User: The target is a YtkA-like domain-containing protein from Hyphomicrobiales: MKLHFSAAALGLAVVFLDSQAFAGANDYEFQAVSNDFKAGSGRDVAVRLIHKPTGKPVTGAVLFRSRLDMSPDGMGDMTGKLAADASSEPGLYRFKADLTMAGSWALKLMAKVPGESETVEGTVLIQAKD
The starting design is a 68-residue minibinder: MSKEEKFMADLRRRMKEALEENKGKGLSKEELAVMLLKILSELVEEYGIEDDSVMFQAADMLLELLAQ

The two are predicted to dock like this:
């Protein structure tokens, strides 16, 4: 903890609200609905994007870049195919994912969130089992 | 026009056409968004777009068009 924050003590409650409003990409977290899958093609993977300060799921985001690879097992050049899938539930982002080998996979995502000027990005860890 | 400018112009045209073709069909915003994402994905591959800032702009255009 840095002790040089003393000058803003009384303003922190109000400034804290404003800071959270301006914090941008760091305020978000991708969360998997399920982290465990049988290895194979066309697996139904789903994530939510959570706005951490409010605890609310983000609706209307565009996941404009996605990558699925085995970097957690040191095999980052082993990739799986991904295709976006429609969801009837707002705030749920679905994919068909090819988890071609058993092991640990990273789902790496980049999103445009309405009202954010910077890319929101994160990684979700997935286990594929035989 | 640059590759990126041609990409953005073509993307806007195809997305607008897809929205017009599906007008009144009762598709949810989520269904429309996935439809536009498929168009984005196809054109990214067609034009060989690698730049994240161009991809972000394309996603921003997608949202703009859905809001209309």
């Amino acid at each position: 903890m840095k002790l040089h924050f003393s000058a803003a003590a009384l303003g922190l409650a109000v400034v804290f609200l404003d800071s959270q409003a301006f914090a941008g990409a760091n305020d978000y977290e991708f969360q998997a609905v399920s982290n465990d899958f049988k290895a194979g093609s066309g697996r139904d993977v789903a994530v939510r994007l959570i706005h951490k300060p409010t605890g609310k799921p983000v609706t209307g985001a565009v996941l404009f870049r996605s990558r699925l690879d085995m970097s957690p097992d040191g095999m980052g050049d082993m990739t799986g195919k991904l295709a976006a899938d429609a969801s009837s539930e707002p705030g749920l982002y679905r994919f068909k994912a090819d988890l071609t080998m058993a092991g640990s996979w990273a789902l790496k995502l980049m999103a445009k969130v309405p009202g954010e000027s910077e890319t929101v990005e994160g990684t979700v860890l997935i286990q594929a089992k035989d | 026009m640059s590759k990126e400018e041609k990409f953005m112009a073509d993307l806007r045209r195809r997305m607008k056409e897809a929205l017009e073709e599906n007008k009144g069909k009762g598709l949810s915003k989520e269904e429309l968004a996935v439809m536009l994402l498929k168009i984005l994905s196809e054109l990214v591959e067609e034009y060989g777009i690698e730049d994240d800032s161009v991809m972000f702009q394309a996603a921003d255009m997608l949202l703009e068009l859905l809001a209309q």
Where do they meet?

Expert: The binder's third helix lies across target strands, with Met55, Phe56, Ala59, Leu62 and Leu63 covering a patch around the target's Val62, Phe64 and Lys112. Binder Asp52 and Asp60 form salt bridges with target Arg65 and Lys112, respectively, while Val34 in the binder's second helix rests against a target loop. All structures and changes in binding described here are predictions, not measurements.

User: What happens on swapping the binder's glutamate 30 to methionine, glutamate 50 to glutamine and aspartate 60 to valine?

Expert: Predicted affinity is far lower than for the parent sequence, meaning the best design so far. The mutant has no reliable placement. Valine cannot keep Asp60's salt bridge to target Lys112, but no swap can be blamed individually.

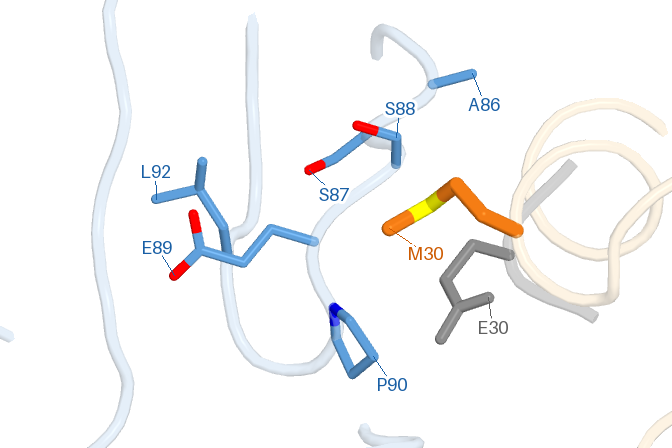
Glutamate 30 to methionine is overlaid on the earlier pose near target Ser87 and Pro90, with the old side chain gray, the new orange and target residues blue. Each close-up shows one of several predicted models, with close polar atoms joined by dashes; a bond that most other predictions lack is treated as absent in the text.

User: And glutamate 30 to asparagine alone?

Expert: That is predicted to weaken binding. Glu30, in the second helix, only grazes target Ser87 and Pro90, whereas asparagine hydrogen-bonds to Ser87's backbone. These contacts do not explain the loss.

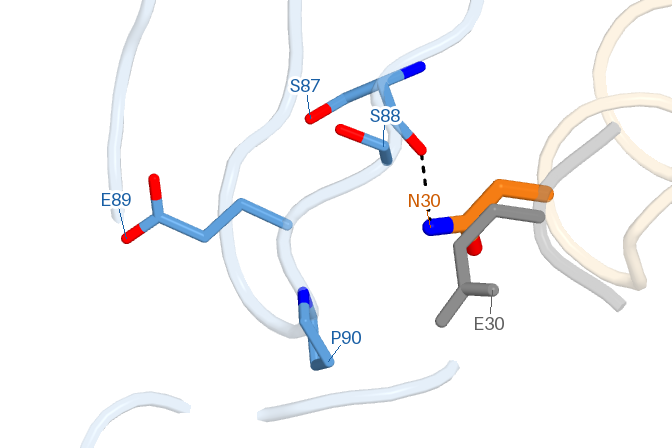
Glutamate 30 to asparagine is shown beside target Ser87 through Pro90.

User: What about aspartate 51 to valine with aspartate 52 to glutamine?

Expert: Predicted affinity decreases sharply. In the parent sequence, loop residue Asp51 brushes target Arg65, while Asp52 pairs with that arginine and touches target Met110. The mutant's position is uncertain, but removing negative charge beside Arg65 is a plausible cause.

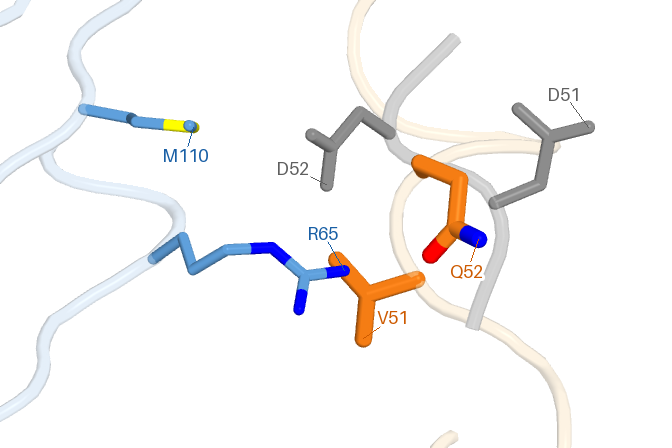
Aspartate 51 to valine and aspartate 52 to glutamine are overlaid on the earlier pose near target Arg65 and Met110.

User: How does aspartate 60 to tyrosine fare?

Expert: It is predicted to be very harmful, and no dependable complex emerges. Tyrosine gives up the salt bridge to target Lys112 and adds a bulky ring; either could matter.

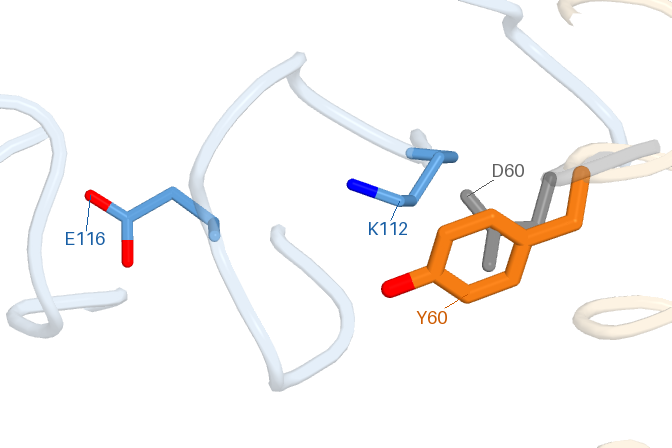
Aspartate 60 to tyrosine appears with target Lys112 and Glu116.

User: Suppose the swaps are glutamate 50 to tyrosine, phenylalanine 56 to leucine and alanine 59 to phenylalanine?

Expert: Predicted affinity is much lower, with no trustworthy pose. Ala59 sits against target Val62, Phe64 and Lys112, where a ring may not fit, though the other swaps could contribute.

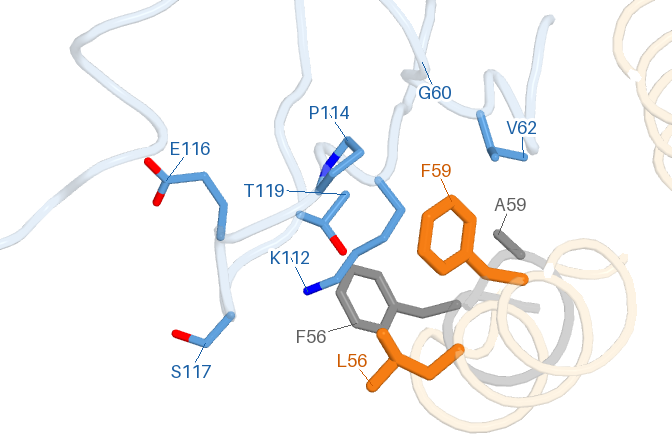
Phenylalanine 56 to leucine and alanine 59 to phenylalanine are shown near target Val62, Lys112 and Thr119.

User: What does leucine 63 to isoleucine do?

Expert: Predicted affinity increases, and this mutant becomes the parent sequence. Both side chains touch target Val62, Lys112 and Pro114. Isoleucine branches closer to the backbone and perhaps fits that surface better, but the contacts alone do not show why.

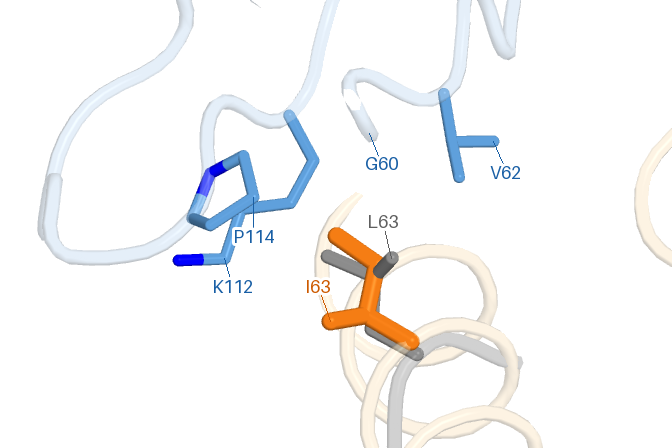
Leucine 63 to isoleucine is shown with target Val62, Lys112 and Pro114.

User: And alanine 59 to methionine?

Expert: This swap is predicted to weaken binding greatly, leaving the binder without a clear placement. Alanine's methyl group lies against target Val62, Phe64 and Lys112. Since methionine is also nonpolar, size is the likely problem.

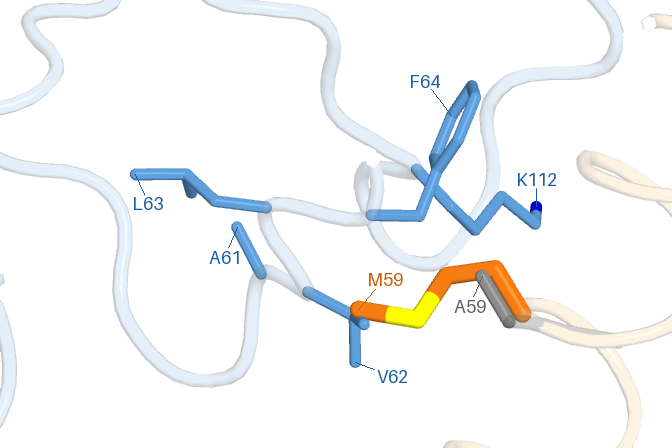
Alanine 59 to methionine is overlaid on the earlier pose by target Val62, Phe64 and Lys112.

User: What about glutamate 50 to asparagine with phenylalanine 56 to alanine?

Expert: The pair is predicted to be helpful, and both swaps enter the parent sequence. Asn50, in a binder loop, keeps the backbone hydrogen bond to target Arg65. Ala56 still meets target Phe64 and Lys112 but loses the ring's reach to Ser117, Glu118 and Thr119. That reach seems dispensable, although neither swap can be credited alone.

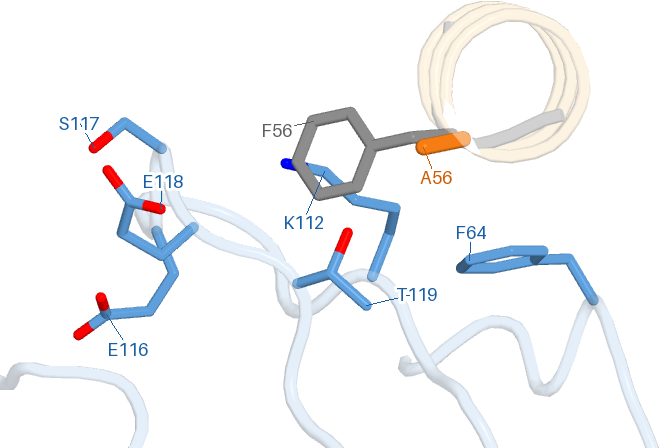
Phenylalanine 56 to alanine appears near target Phe64, Lys112 and Ser117 through Thr119.

User: How about leucine 37 to isoleucine, alanine 59 to aspartate and leucine 62 to arginine?

Expert: Predicted affinity decreases steeply, and the bound arrangement is unresolved. Leu37 only skims the target, but binder Ala59 and Leu62 both cover target Val62. Placing charges against that nonpolar side chain is probably costly.

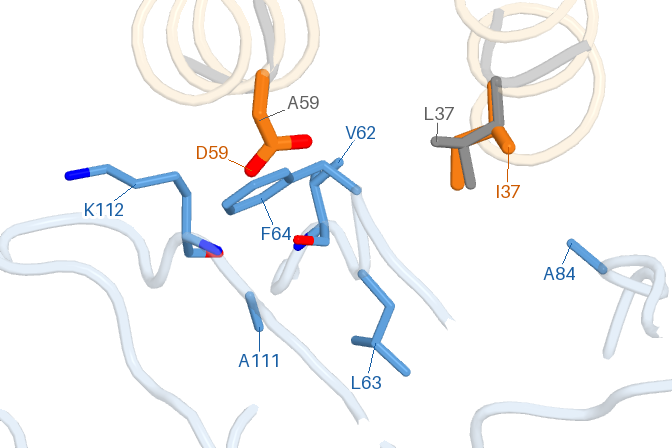
Alanine 59 to aspartate and leucine 37 to isoleucine are overlaid on the earlier pose near target Val62, Phe64 and Ala84.

User: What comes of valine 44 to alanine, serine 53 to glutamate and methionine 55 to leucine?

Expert: Predicted affinity is far higher, so all three join the parent sequence. Leu55 lies against target Phe64 as methionine does, and positions 44 and 53 make no lasting target contact before or after. Elsewhere, binder Glu30 gains contact with target Glu89. Leucine may suit the aromatic ring better, or the helices may settle differently, but the cause is not isolated.

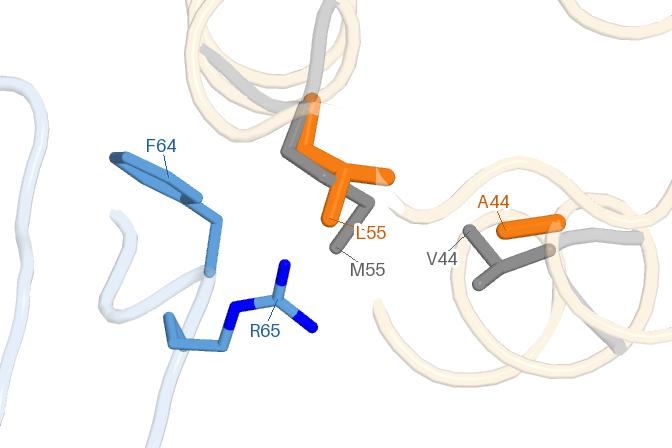
Methionine 55 to leucine and valine 44 to alanine are shown with target Phe64 and Arg65.

User: And leucine 55 to methionine with isoleucine 63 to glutamate?

Expert: Together they are predicted to be very harmful. Met55 touches target Phe64 and Arg65, but Glu63 keeps only target Val62, losing Lys112 and Pro114. Binder Glu30 also loses target Glu89 and Pro90, and binder Ala56 loses Lys112. A charge at 63 probably suits this patch poorly, though reverting 55 may also cost something.

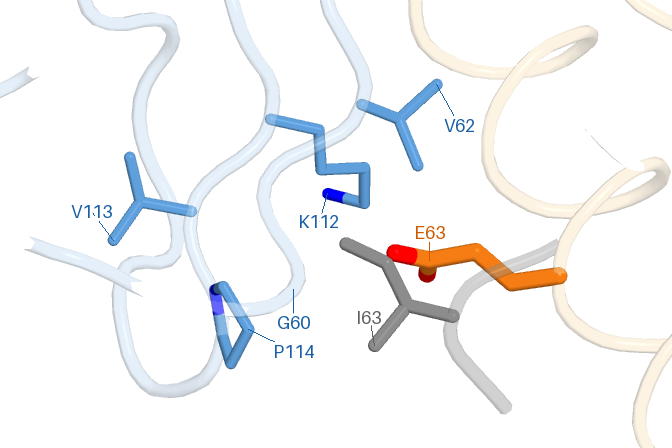
Isoleucine 63 to glutamate appears beside target Val62, Lys112 and Pro114.

User: What about asparagine 50 to aspartate with aspartate 60 to glycine?

Expert: Predicted affinity is about the same, and the parent sequence stays. Asp50 keeps the backbone hydrogen bond to target Arg65 and trades the other hydrogen bond for a salt bridge. Gly60 gives up the bridge to target Lys112, which also loses contact with binder Ala56. Gain and loss may cancel, or the Lys112 bridge may be dispensable.

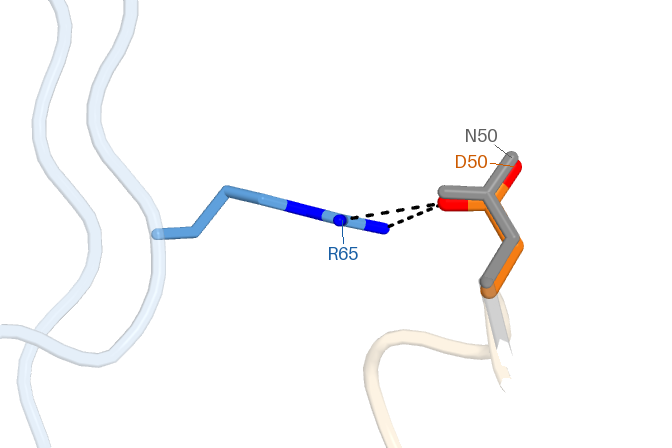
Asparagine 50 to aspartate is shown with target Arg65.

User: How does glutamate 30 to tyrosine do?

Expert: It is predicted to weaken binding greatly. Tyrosine retains contact with target Ser88 and Pro90 but not Glu89. The ring may sit awkwardly on this loop, though so modest a contact change hardly explains the drop.

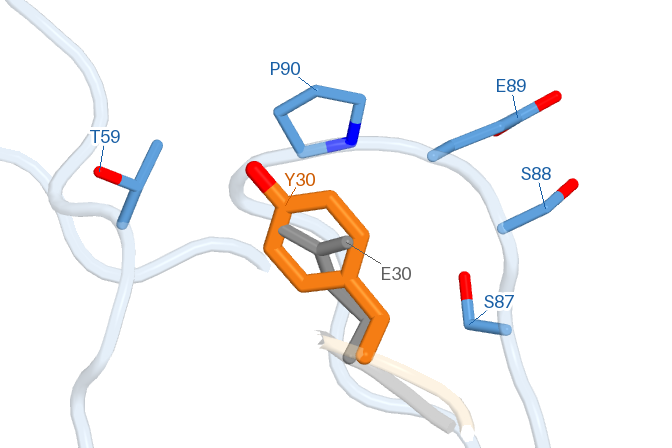
Glutamate 30 to tyrosine appears near target Ser88, Glu89 and Pro90.

User: And glutamate 30 to proline?

Expert: This is predicted to be harmless but no improvement, so the parent sequence keeps Glu30. Proline leaves target Ser88 through Pro90 and only brushes Ala86 and Ser87, suggesting that glutamate's loop contacts are not essential.

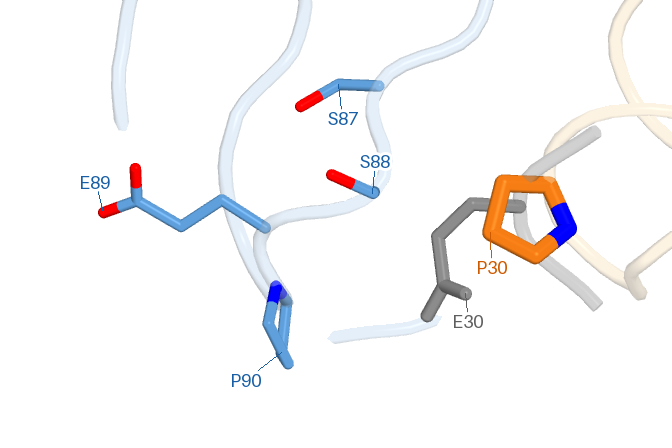
Glutamate 30 to proline is shown beside target Ser87 through Pro90.

User: What if asparagine 50 to aspartate comes with isoleucine 63 to leucine?

Expert: Predicted affinity is lower. Asp50 forms a salt bridge with target Arg65 but loses the backbone hydrogen bond. Leucine keeps isoleucine's partners, while binder Glu30 and Ala56 lose target Glu89 and Lys112, respectively. This fits the earlier preference for isoleucine, though both swaps may contribute.

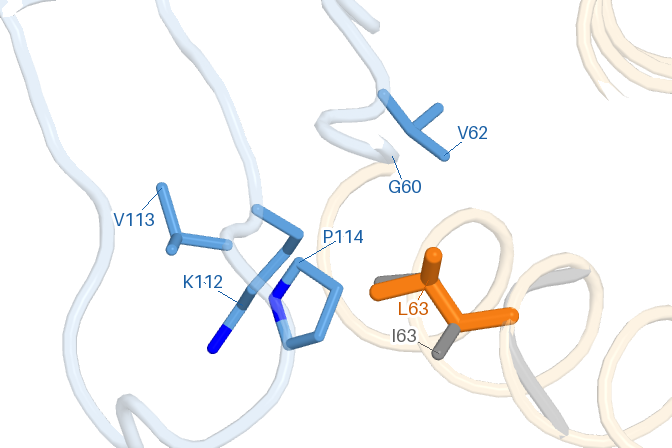
Isoleucine 63 to leucine appears near target Val62, Lys112 and Pro114, with the old binder overlaid on the new pose.

User: What does alanine 33 to glutamine do?

Expert: Predicted affinity is essentially unchanged, and the swap is not kept. Ala33, in the second helix, has no stable target contact. Glutamine hydrogen-bonds to the backbone of target Gly60 and Ala61 and touches Val62, while binder Leu55 gains target Arg65. The cost of ordering glutamine and stripping its water may offset these additions.

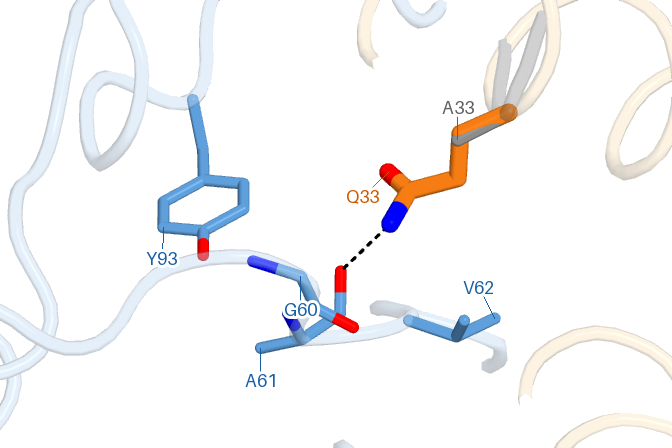
Alanine 33 to glutamine is shown with target Gly60, Ala61 and Val62.

User: And lysine 38 to tyrosine with isoleucine 63 to glutamine?

Expert: Predicted affinity decreases. Tyr38 hydrogen-bonds to the backbone of target Ala84, which lysine only grazes. Gln63 keeps isoleucine's partners and adds hydrogen bonds to the backbone of target Gly60 and Lys112. These may not repay the loss of a nonpolar side chain, but the swaps' effects cannot be separated.

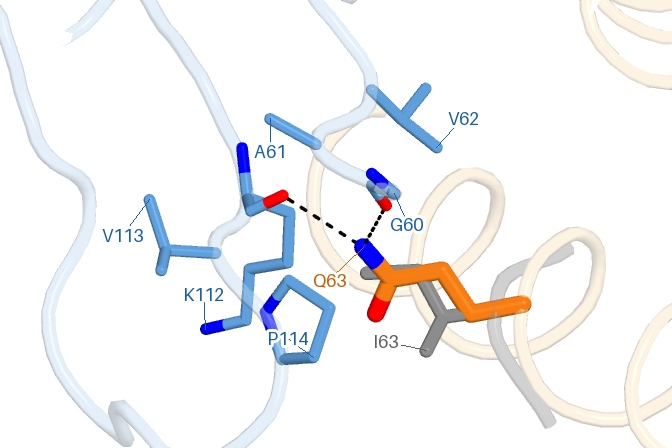
Isoleucine 63 to glutamine appears with target Gly60, Val62, Lys112 and Pro114.

User: What about asparagine 50 to glutamine, aspartate 51 to leucine and leucine 62 to threonine?

Expert: This mutant's predicted affinity is far lower, and it cannot be placed reliably. The swaps alter the binder loop facing target Arg65 and shrink the nonpolar cover on target Val62, and either change could be responsible.

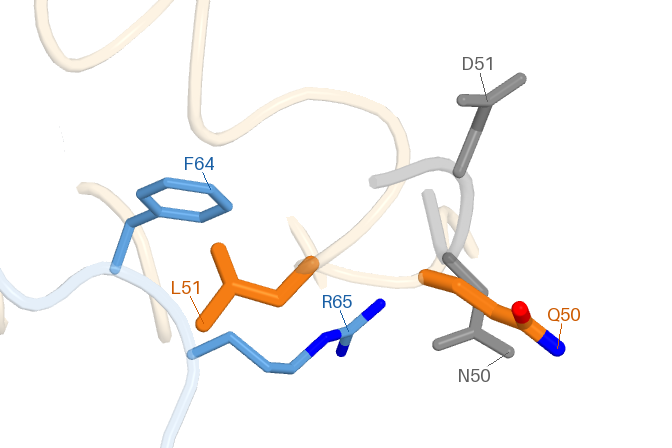
Asparagine 50 to glutamine and aspartate 51 to leucine are overlaid on the earlier pose near target Phe64 and Arg65.

User: Which design is best overall?

Expert: The current parent sequence, whose predicted affinity is far higher than at the start: MSKEEKFMADLRRRMKEALEENKGKGLSKEELAVMLLKILSELAEEYGINDDEVLAQAADMLIELLAQ
It carries valine 44 to alanine, glutamate 50 to asparagine, serine 53 to glutamate, methionine 55 to leucine, phenylalanine 56 to alanine and leucine 63 to isoleucine. Its interface is modelled with confidence.

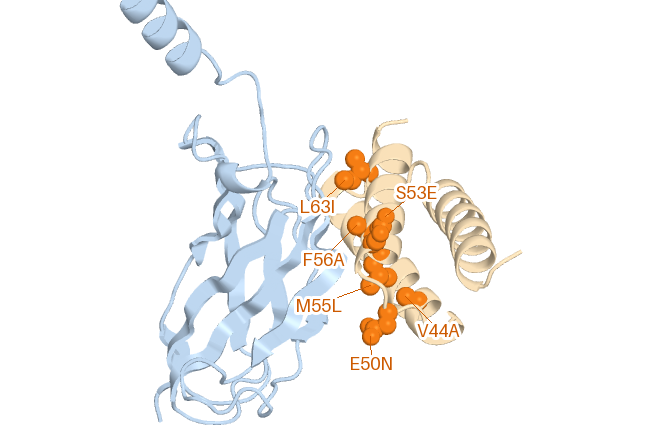
The whole final complex shows the target in pale blue and the binder in pale orange, with side chains that differ from the start as orange spheres.

User: So what does this target want from a binder?

Expert: The predictions favor a nonpolar helix face over target Val62, Phe64, Lys112 and Pro114. On the binder, that means a small alanine at 59, isoleucine at 63 and leucines at 55 and 62, with alanine sufficient at 56. Alongside, binder Asn50 and Asp52 offer hydrogen bonds and negative charge to target Arg65, and binder Asp60 pairs with target Lys112, although glycine there is tolerated together with Asp50. The choices at 50, 52, 55, 56 and 62 rest on combined swaps and are less certain.

The predictions disfavor bulk at binder position 59, tyrosine at 30 or 60, and asparagine at 30. Combined swaps also argue against charged or polar residues at 59, 62 and 63, and against removing the acidic pair at 51 and 52. Extra hydrogen bonds around the edge do not by themselves ensure higher predicted affinity.